# Antibody swaps at a helical site on an Rrf2 family regulator

A tyrosine, set in a helix among glutamates and arginines, marked the site studied here. The target was an Rrf2 family transcriptional regulator from Spirochaetales, possibly a single domain of it, and the binder was an antibody Fv. Nothing was measured at the bench: all structures and effects on binding were computed.

Target sequence: MFTVTAKGIYGLSAMVELARYYDQGSRQIKDIAEAHSIPQHYLEQILVALKKAGLVESFRGAQGGYALAKKPSQIMLIDILTQLEGKLEVIPEQRKGNELSFFWEELEYEIRRYLNRSLEDLLMAHEESKNQVFYSI

Starting Fv: VH: EVQLVESGGGLVQPGGSLRLSCAASGFIADYIIMHWVRQAPGKGLEWVASIIMKFQKTYYADSVKGRFTISADTSKNTAYLQMNSLRAEDTAVYYCARTDYTKETWIDGFQYWGQGTLVTVSS VL: DIQMTQSPSSLSASVGDRVTITCRASQSVLSTLAWYQQKPGKAPKLLIYSASNLYSGVPSRFSGSRSGTDFTLTISSLQPEDFATYYCQQNYLYPFTFGQGTKVEIK

Folding the sequences together gives this model.
Amino acid sequence: MFTVTAKGIYGLSAMVELARYYDQGSRQIKDIAEAHSIPQHYLEQILVALKKAGLVESFRGAQGGYALAKKPSQIMLIDILTQLEGKLEVIPEQRKGNELSFFWEELEYEIRRYLNRSLEDLLMAHEESKNQVFYSI
Amino acid sequence: EVQLVESGGGLVQPGGSLRLSCAASGFIADYIIMHWVRQAPGKGLEWVASIIMKFQKTYYADSVKGRFTISADTSKNTAYLQMNSLRAEDTAVYYCARTDYTKETWIDGFQYWGQGTLVTVSS
Amino acid sequence: DIQMTQSPSSLSASVGDRVTITCRASQSVLSTLAWYQQKPGKAPKLLIYSASNLYSGVPSRFSGSRSGTDFTLTISSLQPEDFATYYCQQNYLYPFTFGQGTKVEIK
């Protein structure tokens, strides 16, 4: 069943935070948690899952923390959500084959297509929403 | 590797009909979208039609809507372009192109192209 | 319909030059833009997808970038085999649309 839980919401927020600082070194978990009001112990579990998936890297020491493993333009939202929420299915497999299965399968395709946007696209949209800006120069 | 082979091009009079075929081979993807793209002599590329194979969902350029029909036989992995009421401005090389998505790889773009088939509409 | 305005329509350059081709969308297409290379008598080839991602097998001298609705294809050091016509294409919304093309010629 396609559902975005707190894990997916917090995980996506954490990934946006890491994308914002991509070329500025790693981010400490406490700073990520504070920036997006995520319970730190839960964020630790989420980041471990994202690291296991190859989406983030961890670093030790005084400059320790987390960073993206790839450019934000190379990380797709569907990949993040799939790792955190599992397979994104609109209709359960055991209910496929009914008369309207084509409708639900097409909806699933469109949701996957929508989520095939980069983390950079989401970051840029977020930055734009904060700054309704008219530049005269 | 996916390979696309077009056939069915030729010379036809205005008002005539022609059916193009595009046979595809290679790996199976979770979603396959077949496209037709044309290029008039000395001109740029123009998208003509697409079909999402799994859903048989079709889309057309305004310039061909109502005259051209894209279809597909998923069992043969083949797409067709039925062209009716042909006009001189339909004269072009017609390319078949393909977009593959998998659950793991979602590359937006026309990844695979045939070598094209020439359609000439002339009296 | 989303119009793609490509510039320049042609350019002349020498081997080794940095070449830049631009493409502007009439409305937002996010990063859902591709670049193609077409040599005379040949089918187009995909170079760049999602504005900036290099397609498999494409030389690293090709790169793409996005600034809002403005997209750029860059060839960092032009090679003899790069003489071709280049097209941008939005594949965000149907109908999909191509730019009019940029012919790159040797000087």
């Amino acid at each position: 069943m396609f559902t975005v839980t707190a894990k997916g919401i917090y995980g996506l927020s954490a990934m946006v935070e890491l994308a914002r600082y991509y070329d500025q070194g790693s981010r400490q978990i406490k700073d990520i948690a504070e920036a997006h009001s995520i319970p730190q112990h839960y964020l630790e579990q989420i980041l471990v899952a994202l690291k296991k998936a190859g989406l983030v890297e961890s670093f030790r020491g005084a400059q320790g923390g987390y960073a993206l493993a790839k450019k934000p333009s190379q990380i797709m939202l569907i990949d993040i959500l799939t790792q955190l929420e599992g397979k994104l299915e609109v209709i359960p497999e055991q209910r496929k084959g009914n008369e309207l299965s084509f409708f639900w399968e097409e909806l699933e395709y469109e949701i996957r297509r929508y989520l095939n946007r980069s983390l950079e696209d989401l970051l840029m949209a977020h930055e734009e929403s904060k700054n309704q800006v008219f530049y005269s120069i | 590797e996916v390979q696309l082979v077009e056939s069915g091009g030729g010379l036809v009079q205005p008002g005539g009909s022609l059916r193009l075929s595009c046979a595809a081979s290679g790996f199976i993807a979770d979603y396959i979208i077949m496209h037709w793209v044309r290029q008039a002599p000395g001109k740029g590329l123009e998208w003509v039609a697409s079909i999402i194979m799994k859903f048989q969902k079709t889309y057309y350029a305004d310039s061909v809507k109502g005259r051209f029909t894209i279809s597909a036989d998923t069992s043969k992995n083949t797409a067709y372009l039925q062209m009716n009421s042909l006009r001189a401005e339909d004269t072009a090389v017609y390319y078949c192109a393909r977009t593959d998505y998998t659950k793991e790889t979602w590359i937006d773009g026309f990844q695979y192209w045939g070598q094209g088939t020439l359609v000439t509409v002339s009296s | 319909d989303i119009q793609m305005t490509q510039s320049p329509s042609s350019l002349s350059a020498s081997v080794g030059d940095r070449v830049t081709i631009t493409c502007r969308a009439s409305q937002s297409v996010l990063s859902t833009l591709a670049w193609y290379q077409q040599k005379p008598g040949k089918a187009p080839k995909l170079l760049i997808y999602s504005a900036s991602n290099l397609y498999s097998g494409v030389p690293s001298r090709f790169s793409g970038s996005r600034s809002g609705t403005d997209f750029t294809l860059t060839i960092s050091s032009l090679q003899p085999e790069d003489f071709a016509t280049y097209y941008c294409q939005q594949n965000y919304l149907y109908p999909f649309t191509f730019g009019q093309g940029t012919k790159v010629e040797i000087k």

Binder residues carry H: for the heavy chain or L: for the light chain, and target residues have no prefix. Numbering is sequential along each chain. Each variant was made from, and compared with, the working design, meaning the best one up to that point.

## CDR-H2 and the surrounding loops

In the model, H:I52V with H:F55L appeared to compromise binding. Both original CDR-H2 residues lay against Y109, and the phenylalanine also reached E105 and E106. The variant could not be placed reliably on the target. Smaller side chains may have covered the tyrosine less well, but neither swap was tested alone.

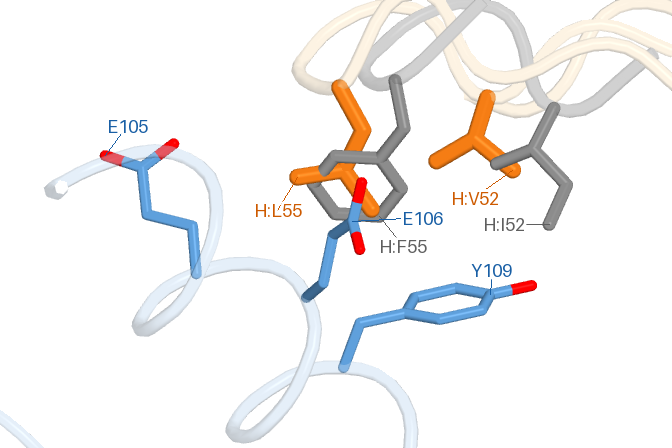
H:F55L and H:I52V beside E105, E106 and Y109, with old side chains gray, new ones orange and target residues blue. Dashes in these pictures mark polar contacts in a single prediction; the discussion ignores those that don't recur across predictions.

Where H:F55L was paired with L:Y92K, predicted affinity slipped. In CDR-L3, L:Y92 had formed a backbone hydrogen bond to R113, which lysine could in principle also make. No dependable structure emerged, so the fate of that bond and of the packing around Y109 was unknown.

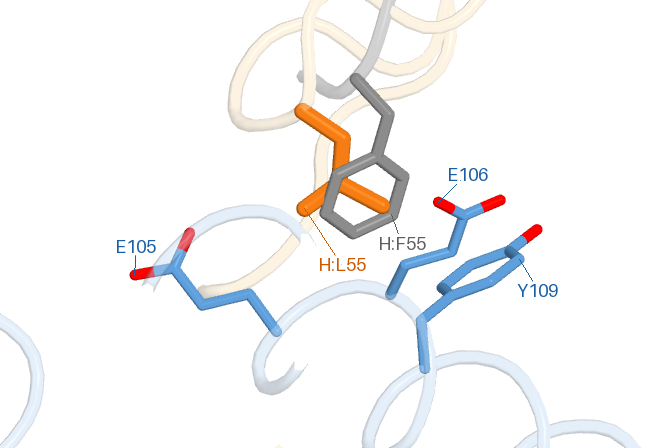
H:F55L with target residues E105, E106 and Y109.

When H:Y31W and H:F55R were applied, binding was predicted to weaken. H:Y31, in CDR-H1, had shared Y109 with H:F55. Arginine might seem suited to the nearby E105 and E106, but it replaced an aromatic ring with a flexible, charged group. The variant's position was too uncertain to reveal new contacts.

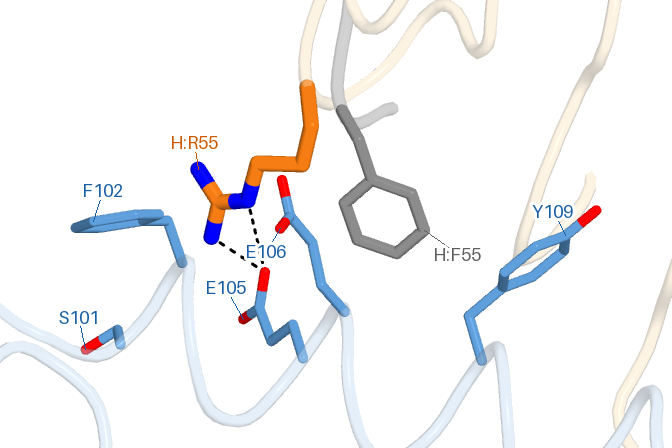
H:F55R with target residues S101, F102, E105, E106 and Y109.

The pair L:N53D and L:F96I was a computed loss for binding. L:N53 in CDR-L2 had only grazed S73 and Q74, as had L:F96 in CDR-L3 with R113. The variant found no convincing binding orientation, an outcome these faint contacts did not explain.

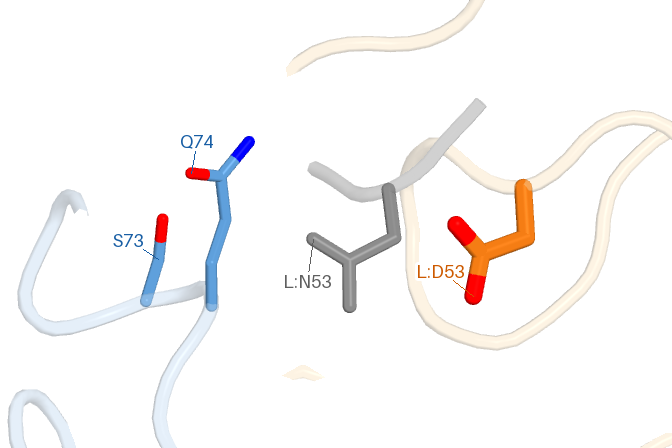
L:N53D with target residues S73 and Q74.

As modelled, H:F55R, H:Y101F and L:Y92F together appeared to impair binding. The swaps removed the ring of H:F55 and the hydroxyls of two tyrosines, including H:Y101 in CDR-H3, which had rested on Y109. The complex was again too uncertain to interpret, and the starting Fv remained the working design.

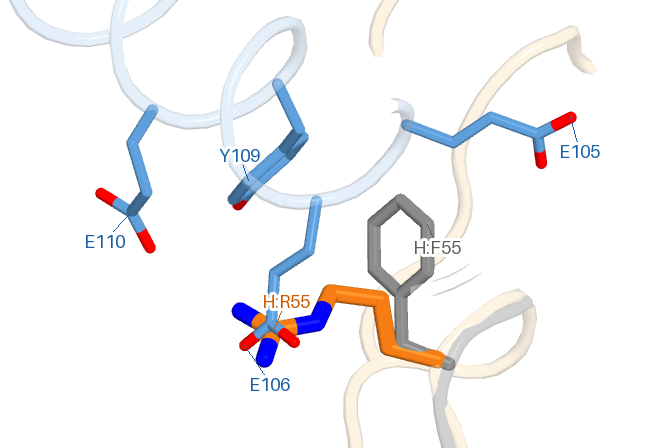
H:F55R, with the variant laid onto the earlier design's pose, near E105, E106, Y109 and E110.

## The heavy chain along the Y109 helix

Where H:Y31W was made alone, predicted affinity climbed. Tryptophan kept the contact with Y109 and extended it to R112, probably because its broader ring could span both side chains. The gain came although the backbone hydrogen bonds from H:W106 to N116 and from L:N91 to R113 dropped out of this structure. The swap entered the working design, and its result pointed to H:F55R as the liability in their earlier pairing.

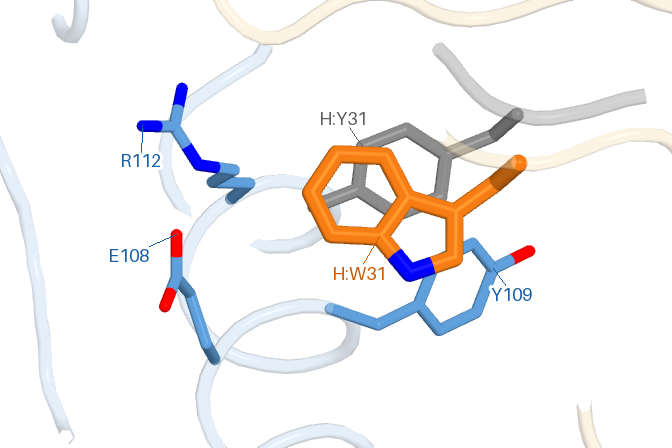
H:Y31W with target residues E108, Y109 and R112.

With H:W106M and H:D108E applied in CDR-H3, the hold on the target was expected to strengthen. Like the tryptophan before it, methionine nestled against Y109, R112, R113 and N116, and it regained the backbone hydrogen bond to N116. H:E108 kept the aspartate's hydrogen bond to N116 and added a salt bridge to R113, plausibly through its longer reach. Elsewhere, H:Y101 gained a hydrogen bond to R113 as L:Y92 lost its own, and H:K54 settled against E105 in a salt bridge. Both swaps were carried forward, with their separate contributions unresolved.

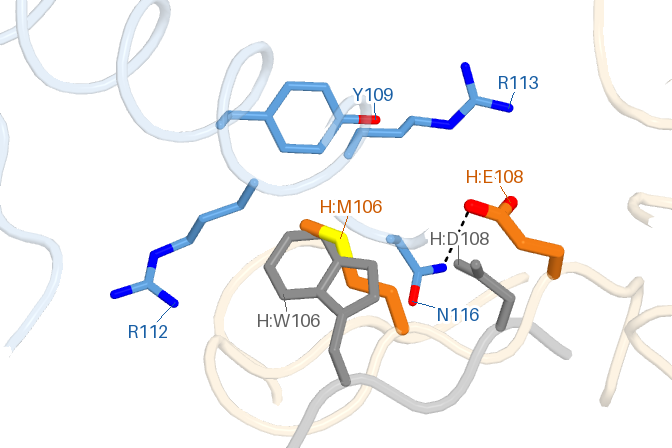
H:W106M and H:D108E with target residues Y109, R112, R113 and N116.

Combining H:K54H with H:K103Y was a predicted loss for binding. In CDR-H2, histidine offered E105 a hydrogen bond in place of the lysine's packing and salt bridge. In CDR-H3, H:K103 had paired with the target's E108 while sitting near the similarly charged K96. Tyrosine removed that repulsion, kept the contacts with R112 and reached K87, but gave up the salt bridge. That trade may have been unfavorable, although either swap could have been responsible.

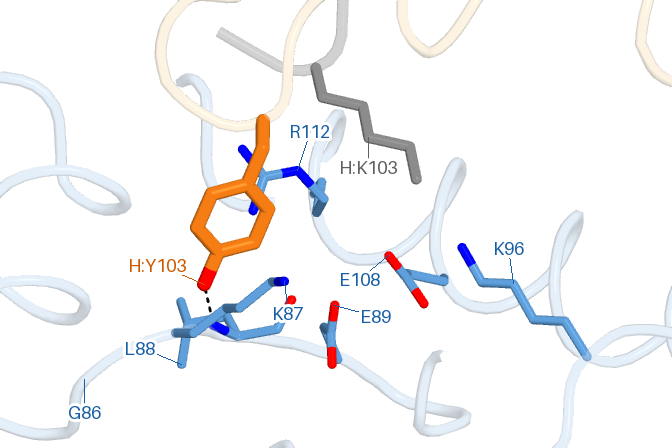
H:K103Y among target residues including K87, K96, E108 and R112.

In the calculations, H:K54L with L:N91D appeared to weaken binding. Leucine still touched E105 but could not pair with its charge, a role that H:K103 took up. In CDR-L3, L:D91 made the same backbone hydrogen bond to R113 that the asparagine made in the working design. These contacts gave no clear cause, and neither swap was kept.

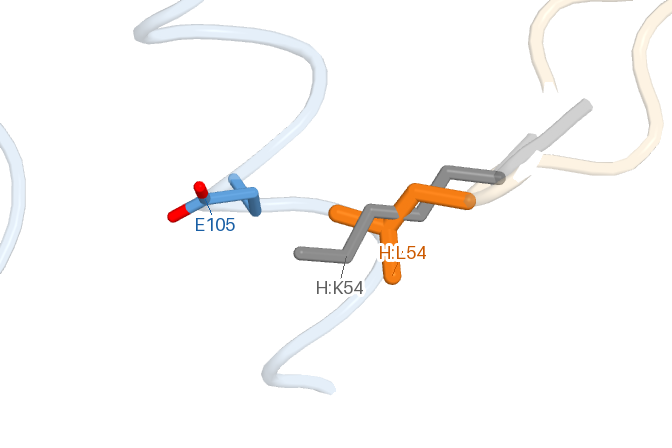
H:K54L with target residue E105.

## The light-chain footprint and neighboring heavy-chain loops

Where L:S31G, L:T32W and L:S52D were made together, modelled affinity rose. In CDR-L1, glycine gave up the serine's side-chain hydrogen bond to D121 but retained the backbone one. Neither L:T32 nor L:S52 had engaged the target consistently. Now L:W32 lay against R113 and N116 and hydrogen-bonded to the N116 backbone, while L:D52 in CDR-L2 bonded to S73 and met Q74 through packing and a backbone hydrogen bond. The framework residue L:R66 also gained a salt bridge to E120. The wider footprint probably accounted for the gain, and all three swaps joined the working design.

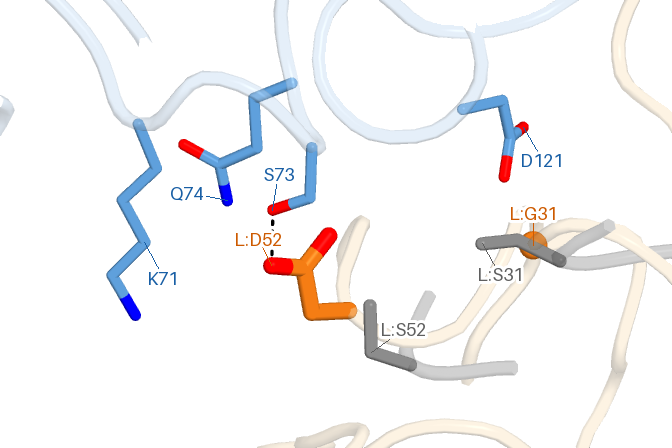
L:S52D and L:S31G with target residues K71, S73, Q74 and D121.

When H:K54N and L:F96L were applied, binding was predicted to tighten. Asparagine surrendered the salt bridge to E105 without forming a lasting contact, and neither L:F96 nor L:L96 touched the target consistently. The contacts did not explain the improvement, though they suggested that this salt bridge was dispensable. Both swaps were retained.

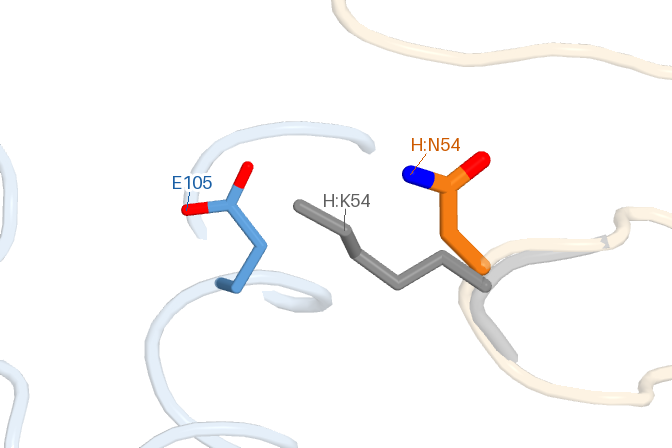
H:K54N with target residue E105.

H:K103Y together with the reversion H:M106W was a computed loss for binding. Tyrosine leaned on K87 and R112, but exchanged the salt bridge to the target's E108 for a hydrogen bond and lost the backbone bond to R112. Tryptophan covered the same residues as methionine without the backbone bond to N116. H:I33 gained contact with Y109, while H:Y101 let go of R113. A thinner polar network around CDR-H3 was a plausible cause, and the working design stayed unchanged.

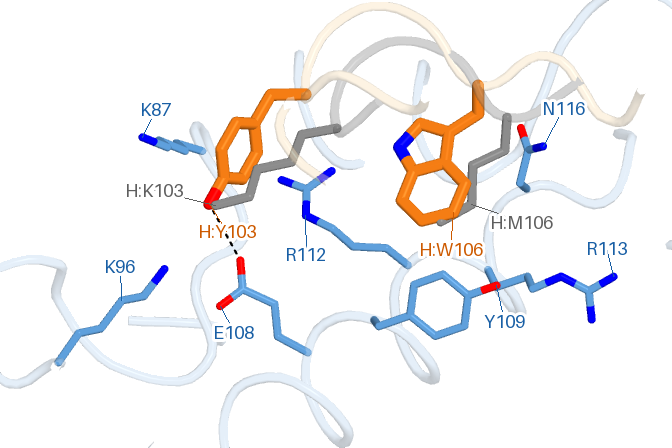
H:M106W and H:K103Y with target residues K87, K96, E108, Y109, R112, R113 and N116.

By prediction, L:G31D with L:N91S appeared to compromise binding. Serine preserved the backbone hydrogen bond to R113, whereas aspartate lost the one to D121 and brought a negative charge close to that acidic residue. L:D52 also lost its hydrogen bonds to S73 and Q74, and L:R66 its salt bridge to E120. Repulsion may have unsettled this edge of the interface, although L:G31D was not tested alone. The variant was set aside.

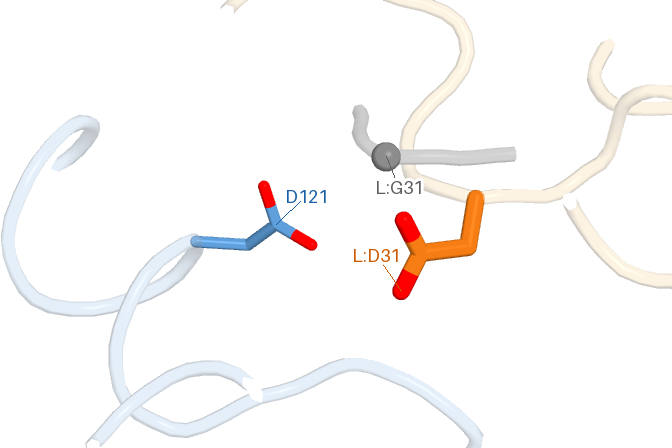
L:G31D with target residue D121.

Where L:L30I and L:N53H were made, predicted affinity climbed. In CDR-L1, isoleucine stayed against R117 but no longer touched D121. Histidine rested on Q74, which the asparagine had merely brushed, and the neighboring L:D52 added a hydrogen bond to the same glutamine. A closer fit around Q74 may have driven the gain, and both swaps were kept.

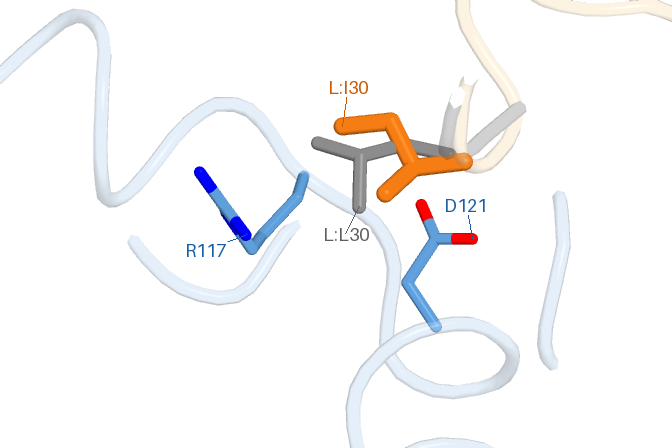
L:L30I with target residues R117 and D121.

## The whole interface

That last variant was the best overall. It was predicted to bind far better than the starting Fv, and its interface was modelled with confidence. It carried H:Y31W, H:K54N, H:W106M and H:D108E, along with L:L30I, L:S31G, L:T32W, L:S52D, L:N53H and L:F96L.

Final Fv: VH: EVQLVESGGGLVQPGGSLRLSCAASGFIADWIIMHWVRQAPGKGLEWVASIIMNFQKTYYADSVKGRFTISADTSKNTAYLQMNSLRAEDTAVYYCARTDYTKETMIEGFQYWGQGTLVTVSS VL: DIQMTQSPSSLSASVGDRVTITCRASQSVIGWLAWYQQKPGKAPKLLIYSADHLYSGVPSRFSGSRSGTDFTLTISSLQPEDFATYYCQQNYLYPLTFGQGTKVEIK

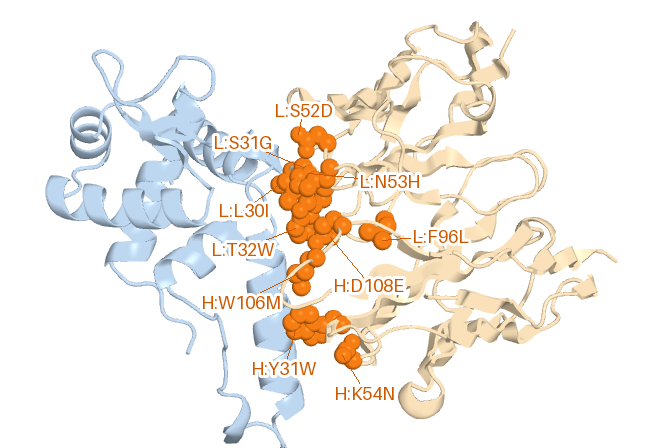
The final complex, with the target pale blue, the binder pale orange and side chains that differ from the start as orange spheres.

The predictions favored an aromatic and hydrophobic cover for Y109, supplied by H:W31, H:I52, H:F55, H:Y101 and H:M106, with L:W32 continuing along R113 and N116. Around this core they favored complementary charges: H:K57 with E106, H:K103 with the target's E108, H:E108 with R113, and L:R66 with E120 and D121. At the light-chain edge they favored an aliphatic side chain against R117, the small, uncharged L:G31 beside D121, and the polar L:D52 and L:H53 around Q74.

The changes to avoid, on these predictions, were leucine or arginine in place of H:F55, tyrosine in place of H:K103, and an acidic side chain facing D121. Only H:Y31W was tested alone, so the other preferences were inferred from combined swaps and modelled contacts.